Researcher: This site on a DUF2288 domain-containing protein from Pseudomonadota mixes charged side chains with aromatic and aliphatic ones. How can an antibody cover the greasy surface without leaving charges stranded away from water?

The target is: MSEAQSPSPLYLKLLAETAQIGWSELERFFARGVLLKVARDLDLVSVAESVASDDTKQVAKWLAAGLLERVQAETATDFAARDPELWAVVVSPWVCVQERSGAPS

The starting Fv is: VH: EVQLQQSGAEVVRSGASVKLSCTASGFTISEHTIHWVKQRPEKGLEWIGWIYAGGLSRYVPKFQGKATMTADTSSNTAYLQLSSLTSEDTAVYYCNANVFEDGEPKEYWGQGTLVTVSA VL: DIVMTQSQKFMSTSVGDRVSITCKASQNIDSYLAWYQQKPGQSPKLMIYSASNRATGVPDRFTGSGSGTDFTLTISNMQSEDLADYFCQQDGQLPFTFGAGTKLELK

Predicted complex (target, then binder):
Amino acid sequence: MSEAQSPSPLYLKLLAETAQIGWSELERFFARGVLLKVARDLDLVSVAESVASDDTKQVAKWLAAGLLERVQAETATDFAARDPELWAVVVSPWVCVQERSGAPS
Amino acid sequence: EVQLQQSGAEVVRSGASVKLSCTASGFTISEHTIHWVKQRPEKGLEWIGWIYAGGLSRYVPKFQGKATMTADTSSNTAYLQLSSLTSEDTAVYYCNANVFEDGEPKEYWGQGTLVTVSA
Amino acid sequence: DIVMTQSQKFMSTSVGDRVSITCKASQNIDSYLAWYQQKPGQSPKLMIYSASNRATGVPDRFTGSGSGTDFTLTISNMQSEDLADYFCQQDGQLPFTFGAGTKLELK
């Protein structure tokens, strides 16, 4: 378990560009097939950094584990119905989105 | 190889309906959005809407009631039905999809289907 | 709906020229702008996405620029196979909308 002592310039840029967003503003990215759901246990900005850096091995590991996935109909329907607290960062052409965990219930 | 193969040209009577097909190969339509686009020479390109197999869809309001998008996952085919045809429906209709290849979305278009509405 | 305006419907050019095609959005679309090429009898082909990113397989002579409302597609060292219609499309707001196109023709 080894972490960098300071975040990279890219990480800081992506962190600053991360914003809370509603499903209505994400639908266009879903329609384009470029909306990526990030598992709650991952750091959204770290995932975005790996996508931005073309770290294909790390991205492939997350995809295989189901920790990163292209948003499918079931998730899109759920987000549209519940309108949960979503956080997103753009890594063109991709948009990485993560639902913020709220209180249980 | 990814392809979207569209059905052949149609000549149909005003007031009738027509159903156009878009068959995918090299990817599974159940995992992708299929878009439909109308093109007339002097009106340019118009987005009709998109469909995700399993019932999710979005239509541009002017095409509500004119167009019906469906999909059949067993034949890997998306459909566009146009009803109550008029001369304004004479156009080329395209399907397209963004297919995920080698970590990149790549945009594929069908070859287009000409619909000609006759009196 | 966001109106996309391509003010020049036709442009005359020669092989080897540098050509710039413009597109203006009726409101800010950030960088959510694509450029498409369409040759006679063919479907549109994506050339540039997100204002400045070349799609896979697109030659380096195609360059997209701009943000906000004003966008430009530049073709350096124009080749005969580049003669086509060019459309901009915004995807910053639903419904997605297209410009009317700019046709490149030989002088």

Modeller: All structures and binding effects here are computed, with nothing measured in an assay. H: and L: mark the antibody's heavy and light chains, each numbered sequentially, and target residues have no prefix. Each variant is compared with the parent sequence, the best design so far.

Researcher: What does H:G54N do in CDR-H2?

Modeller: It is expected to help, and it joins the parent sequence. Glycine has no lasting contact, whereas asparagine just reaches helical A73 and T77. A small polar side chain plausibly suits this spot, though such light contact is thin evidence.

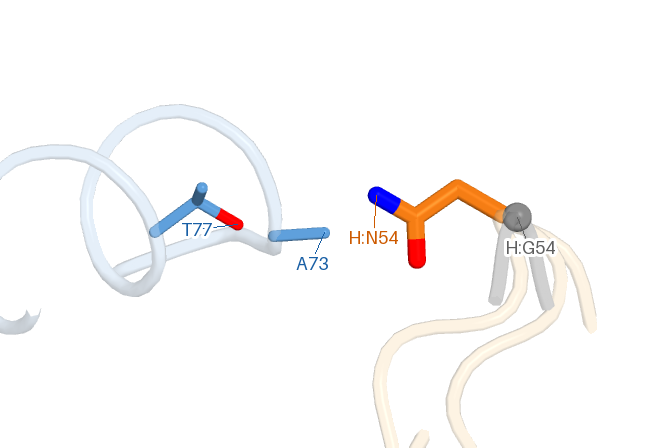
H:G54N beside A73 and T77, with the old side chain gray, the new one orange and target residues blue. These views use one predicted model apiece and draw its polar contacts as dashes; the description keeps to bonds found in a majority of the models.

Researcher: And L:Y32D in CDR-L1?

Modeller: That swap is expected to hurt, so tyrosine stays. Aspartate trades packing against F29 for a salt bridge to R28, while R32 loses its salt bridge to H:E107 and hydrogen bond to L:Q89. The new charge pair apparently cannot repay those losses.

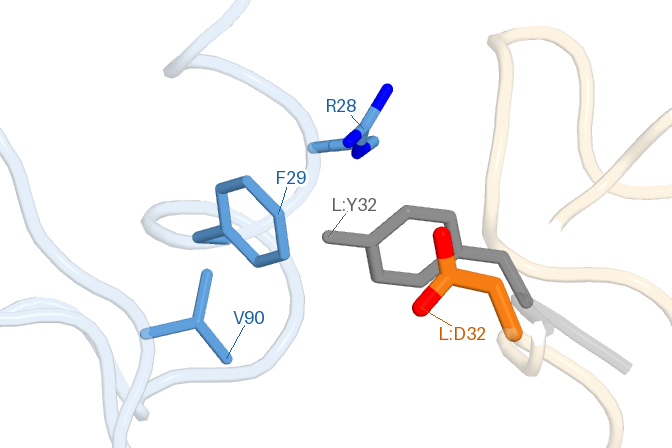
L:Y32D with R28, F29 and V90.

Researcher: What about H:H32A+L:L94F, in CDR-H1 and CDR-L3?

Modeller: Together they are expected to hurt, and the pair is dropped. Alanine gives up a faint contact with R70, and phenylalanine lies against E27 and R28 as leucine does. H:T33 shifts its packing from F30 to A31. These small changes don't explain the result.

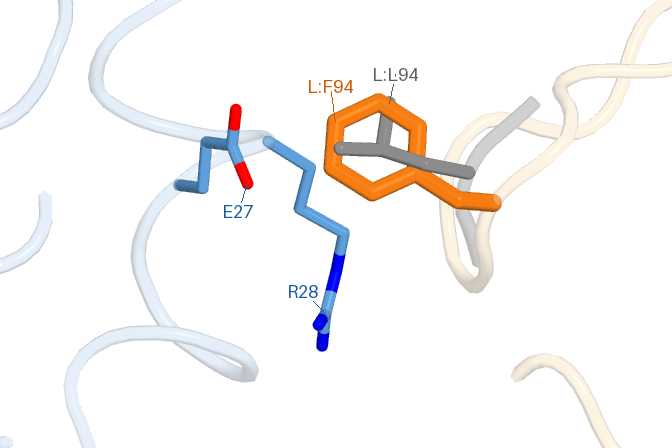
L:L94F with E27 and R28.

Researcher: Does H:E31D in CDR-H1 matter?

Modeller: It is expected to make little difference, so glutamate remains. Both residues hydrogen-bond to R70 through their backbone, which probably makes side-chain length unimportant.

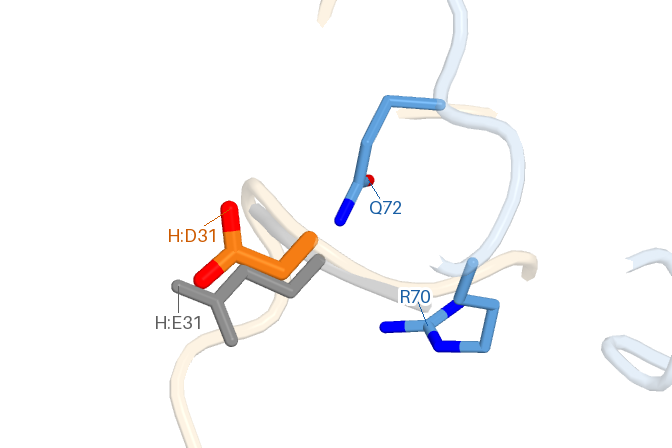
H:E31D near R70 and Q72.

Researcher: How does L:Y49T+L:L94V fare, pairing a framework swap with one in CDR-L3?

Modeller: This variant is expected to hurt and is set aside. L:Y49 rests on P93, and L:L94 on E27 and R28, but neither shorter replacement holds a contact. Hydrogen bonds from L:S50 and L:N53 to S92 also go, as does L:F96 packing against R32. Lost reach is a likely cause, though the blame cannot be divided.

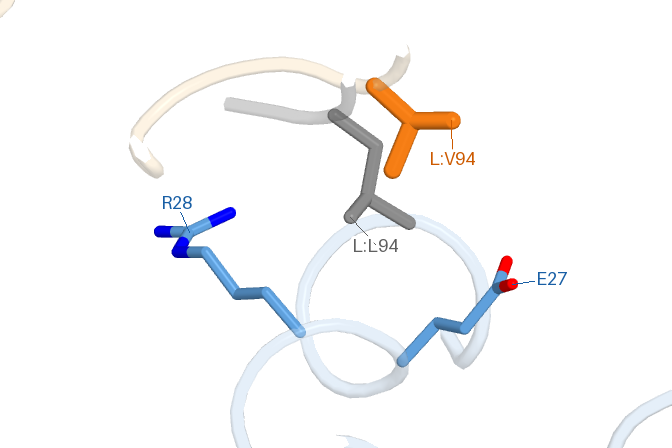
L:L94V beside E27 and R28.

Researcher: What of H:F100M+H:G103F+L:G92H, across both CDR3 loops?

Modeller: The combination is expected to help, and all three carry forward. Glycine only grazes W94, but H:F103 settles against L36, V51, V59, L63 and W94. H:M100 preserves packing on W94, and L:H92 the backbone hydrogen bond to R28. Elsewhere, H:H32 gains a hydrogen bond to R70, while R28 loses its bond to the L:D91 backbone and its packing with L:L94. Covering the hydrophobic patch looks like the main gain, but no swap is isolated.

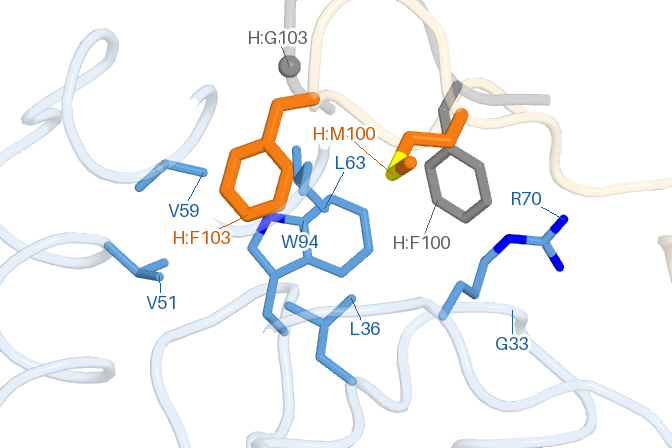
H:G103F and H:F100M with G33, L36, V51, V59, L63, R70 and W94.

Researcher: And H:L56F+H:F103V, in CDR-H2 and CDR-H3?

Modeller: They are expected to hurt badly, so neither is kept. H:F56 retains F30 and adds A76, but valine lets go of the hydrophobic patch, merely brushing W94. The H:H32 bond to R70 also disappears. Valine is probably too short to span the patch, although H:L56F may contribute.

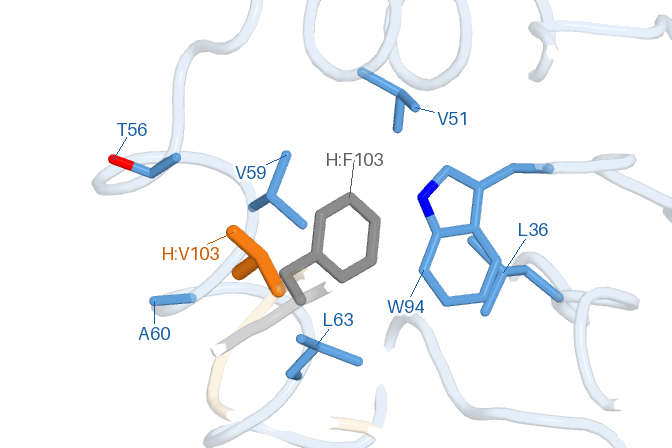
H:F103V with L36, V51, V59, L63 and W94.

Researcher: What happens with L:L94F alone?

Modeller: Here it is expected to help, and it enters the parent sequence. Leucine by now packs only against E27, while the broader ring covers E27, R28 and A31 along the helix. Its earlier setback could reflect either the accompanying H:H32A or the different parent sequence.

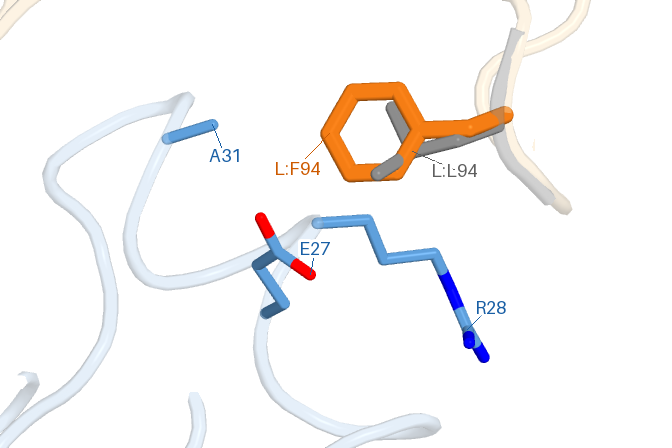
L:L94F with E27, R28 and A31.

Researcher: How about H:F103L+L:Y49H?

Modeller: That pair is expected to hurt and is discarded. Histidine still sits on P93. Leucine gains a backbone hydrogen bond to W94 but packs only against V59, so reduced coverage of the hydrophobic patch is the likelier cause.

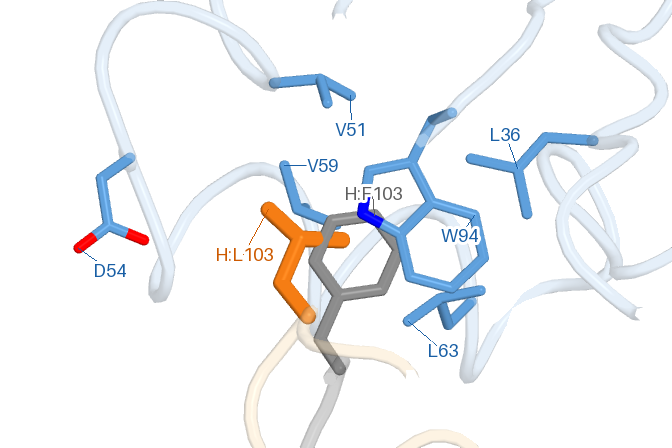
H:F103L with L36, V51, D54, V59, L63 and W94.

Researcher: What does H:E107D do in CDR-H3?

Modeller: Shortening this acid is expected to hurt, so glutamate stays. Its salt bridge with R32 vanishes, along with the L:N53 hydrogen bond to S92. Aspartate has the same charge but, with one methylene fewer, apparently cannot reach.

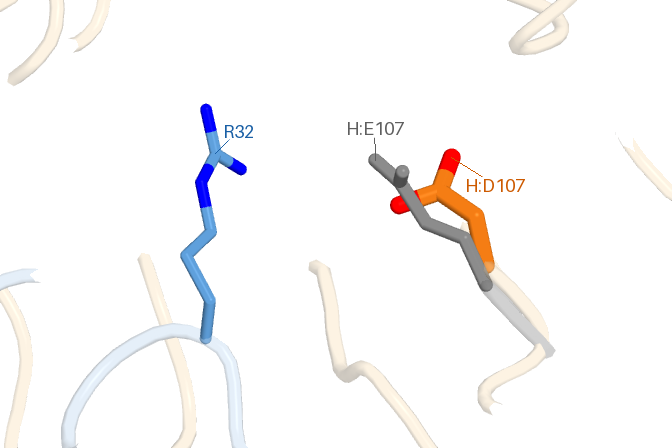
H:E107D and R32.

Researcher: And H:L56S+H:R58P+L:Y49H, in CDR-H2 and the light framework?

Modeller: The expected effect is roughly neutral, leaving the parent sequence unchanged. Serine loses leucine's packing on F30, and proline loses arginine's salt bridge to E27. Histidine maintains the P93 contact, and H:F103 picks up L68. Either the lost contacts matter little or other changes offset them.

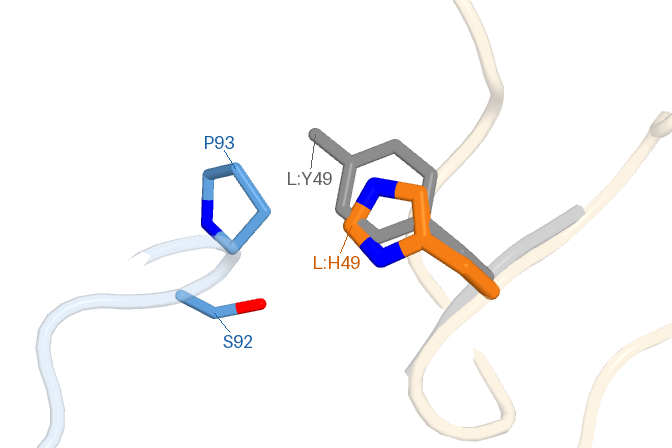
L:Y49H beside S92 and P93.

Researcher: What about H:Y52K in CDR-H2?

Modeller: It is expected to hurt severely and is rejected. Tyrosine lies against F30, Q72 and A73 and hydrogen-bonds to Q72. With lysine, no reliable arrangement of the complex emerges, so its contacts are unknown. A charge beside nonpolar F30 may be costly.

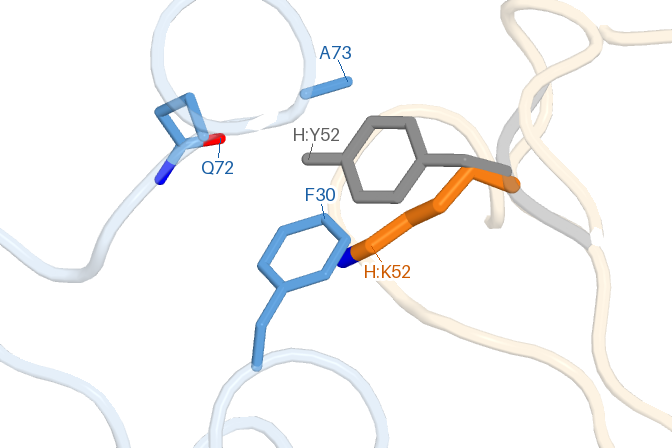
H:Y52K with F30, Q72 and A73.

Researcher: And H:Y52A at the same position?

Modeller: Alanine is expected to help, and it is adopted. It only skims F30 and A73, but H:N54 gains hydrogen bonds to T77 and the A73 backbone, and H:L56 now packs against A76. Removing the ring seems to let the loop settle onto that helix. This suggests lysine's problem lies in what it introduces, since tyrosine is dispensable.

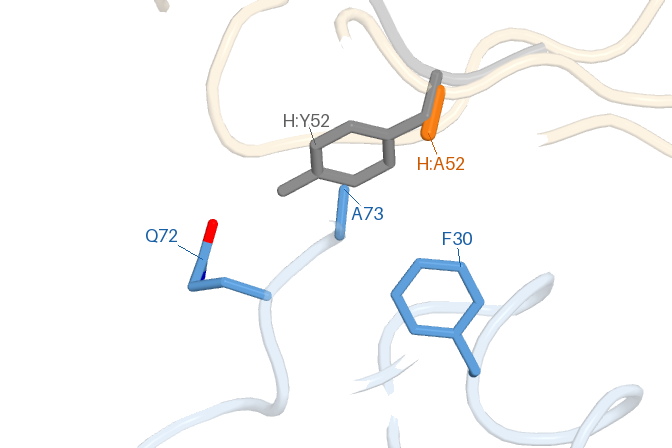
H:Y52A with F30, Q72 and A73.

Researcher: How does H:F103M+H:P105Q+L:Y49F compare?

Modeller: It is expected neither to help nor to hurt, so the parent sequence stands. Methionine reaches the same hydrophobic residues as phenylalanine, and L:F49 still covers P93. In CDR-H3, glutamine keeps proline's contacts with V34 and W94, loses P93, and hydrogen-bonds to the backbones of R32 and G33. H:N98 loses its bond to the R32 backbone. Reach may matter more than aromaticity at H:103, though the swaps could mask one another.

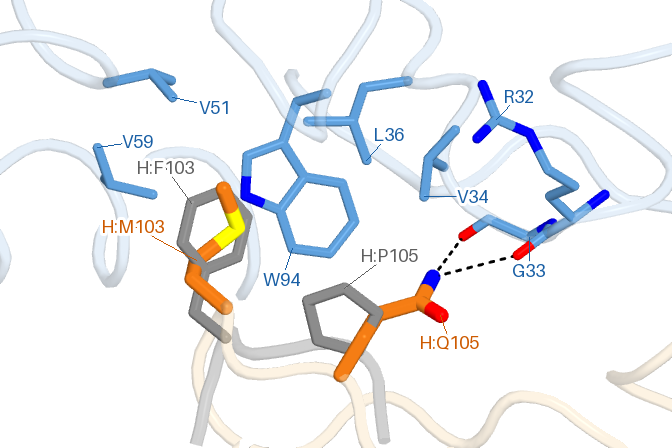
H:F103M and H:P105Q with R32, G33, V34, L36, V51, V59 and W94.

Researcher: What about H:H32A+H:T33V in CDR-H1?

Modeller: These swaps are expected to help, and both are kept. Alanine surrenders histidine's hydrogen bond and packing with R70. Valine gives up threonine's bond to the A31 backbone but packs on both F30 and A31. Meanwhile, the H:S30 backbone bonds to R70, H:W50 bonds to E27 and H:A52 packs against F30, although H:N98 loses its bond to the R32 backbone. A closer nonpolar fit may explain the gain, but neither swap can take sole credit.

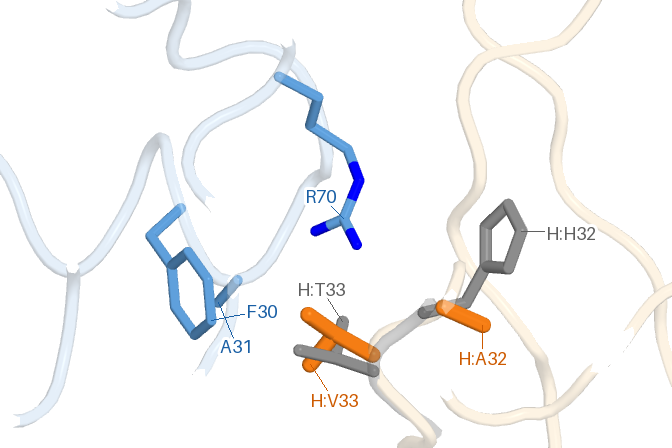
H:T33V and H:H32A with F30, A31 and R70.

Researcher: Which design comes out best overall?

Modeller: The one carrying H:H32A+H:T33V+H:Y52A+H:G54N+H:F100M+H:G103F+L:G92H+L:L94F. It is predicted to be far better than the start, with a confidently modelled interface.

Its sequence is: VH: EVQLQQSGAEVVRSGASVKLSCTASGFTISEAVIHWVKQRPEKGLEWIGWIAANGLSRYVPKFQGKATMTADTSSNTAYLQLSSLTSEDTAVYYCNANVMEDFEPKEYWGQGTLVTVSA VL: DIVMTQSQKFMSTSVGDRVSITCKASQNIDSYLAWYQQKPGQSPKLMIYSASNRATGVPDRFTGSGSGTDFTLTISNMQSEDLADYFCQQDHQFPFTFGAGTKLELK

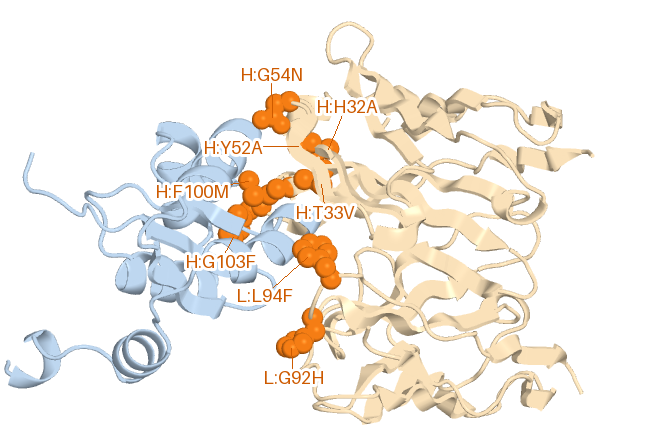
The whole final complex, with the target pale blue, the binder pale orange and side chains that differ from the start as orange spheres.

Researcher: So what does this target want from a binder?

Modeller: The predictions favor a far-reaching hydrophobic side chain at H:103, phenylalanine or perhaps methionine, across L36, V51, V59, L63 and W94, with H:M100 and H:P105 also against W94. They favor surrounding R32 with H:E107, L:D91 and L:Q89. Rings suit L:94 over E27, R28 and A31, L:32 against F29, and L:49 against P93. Near F30, they prefer compact nonpolar residues, H:A52 and H:V33 (the latter alongside H:A32), with H:W50 packing nearby and polar H:N54 bonding to A73 and T77.

They argue against lysine at H:52, aspartate at L:32 and a shorter acid at H:107. Less certainly, because the swaps come in pairs, they also disfavor valine or leucine at H:103 and short branched residues at L:49 and L:94.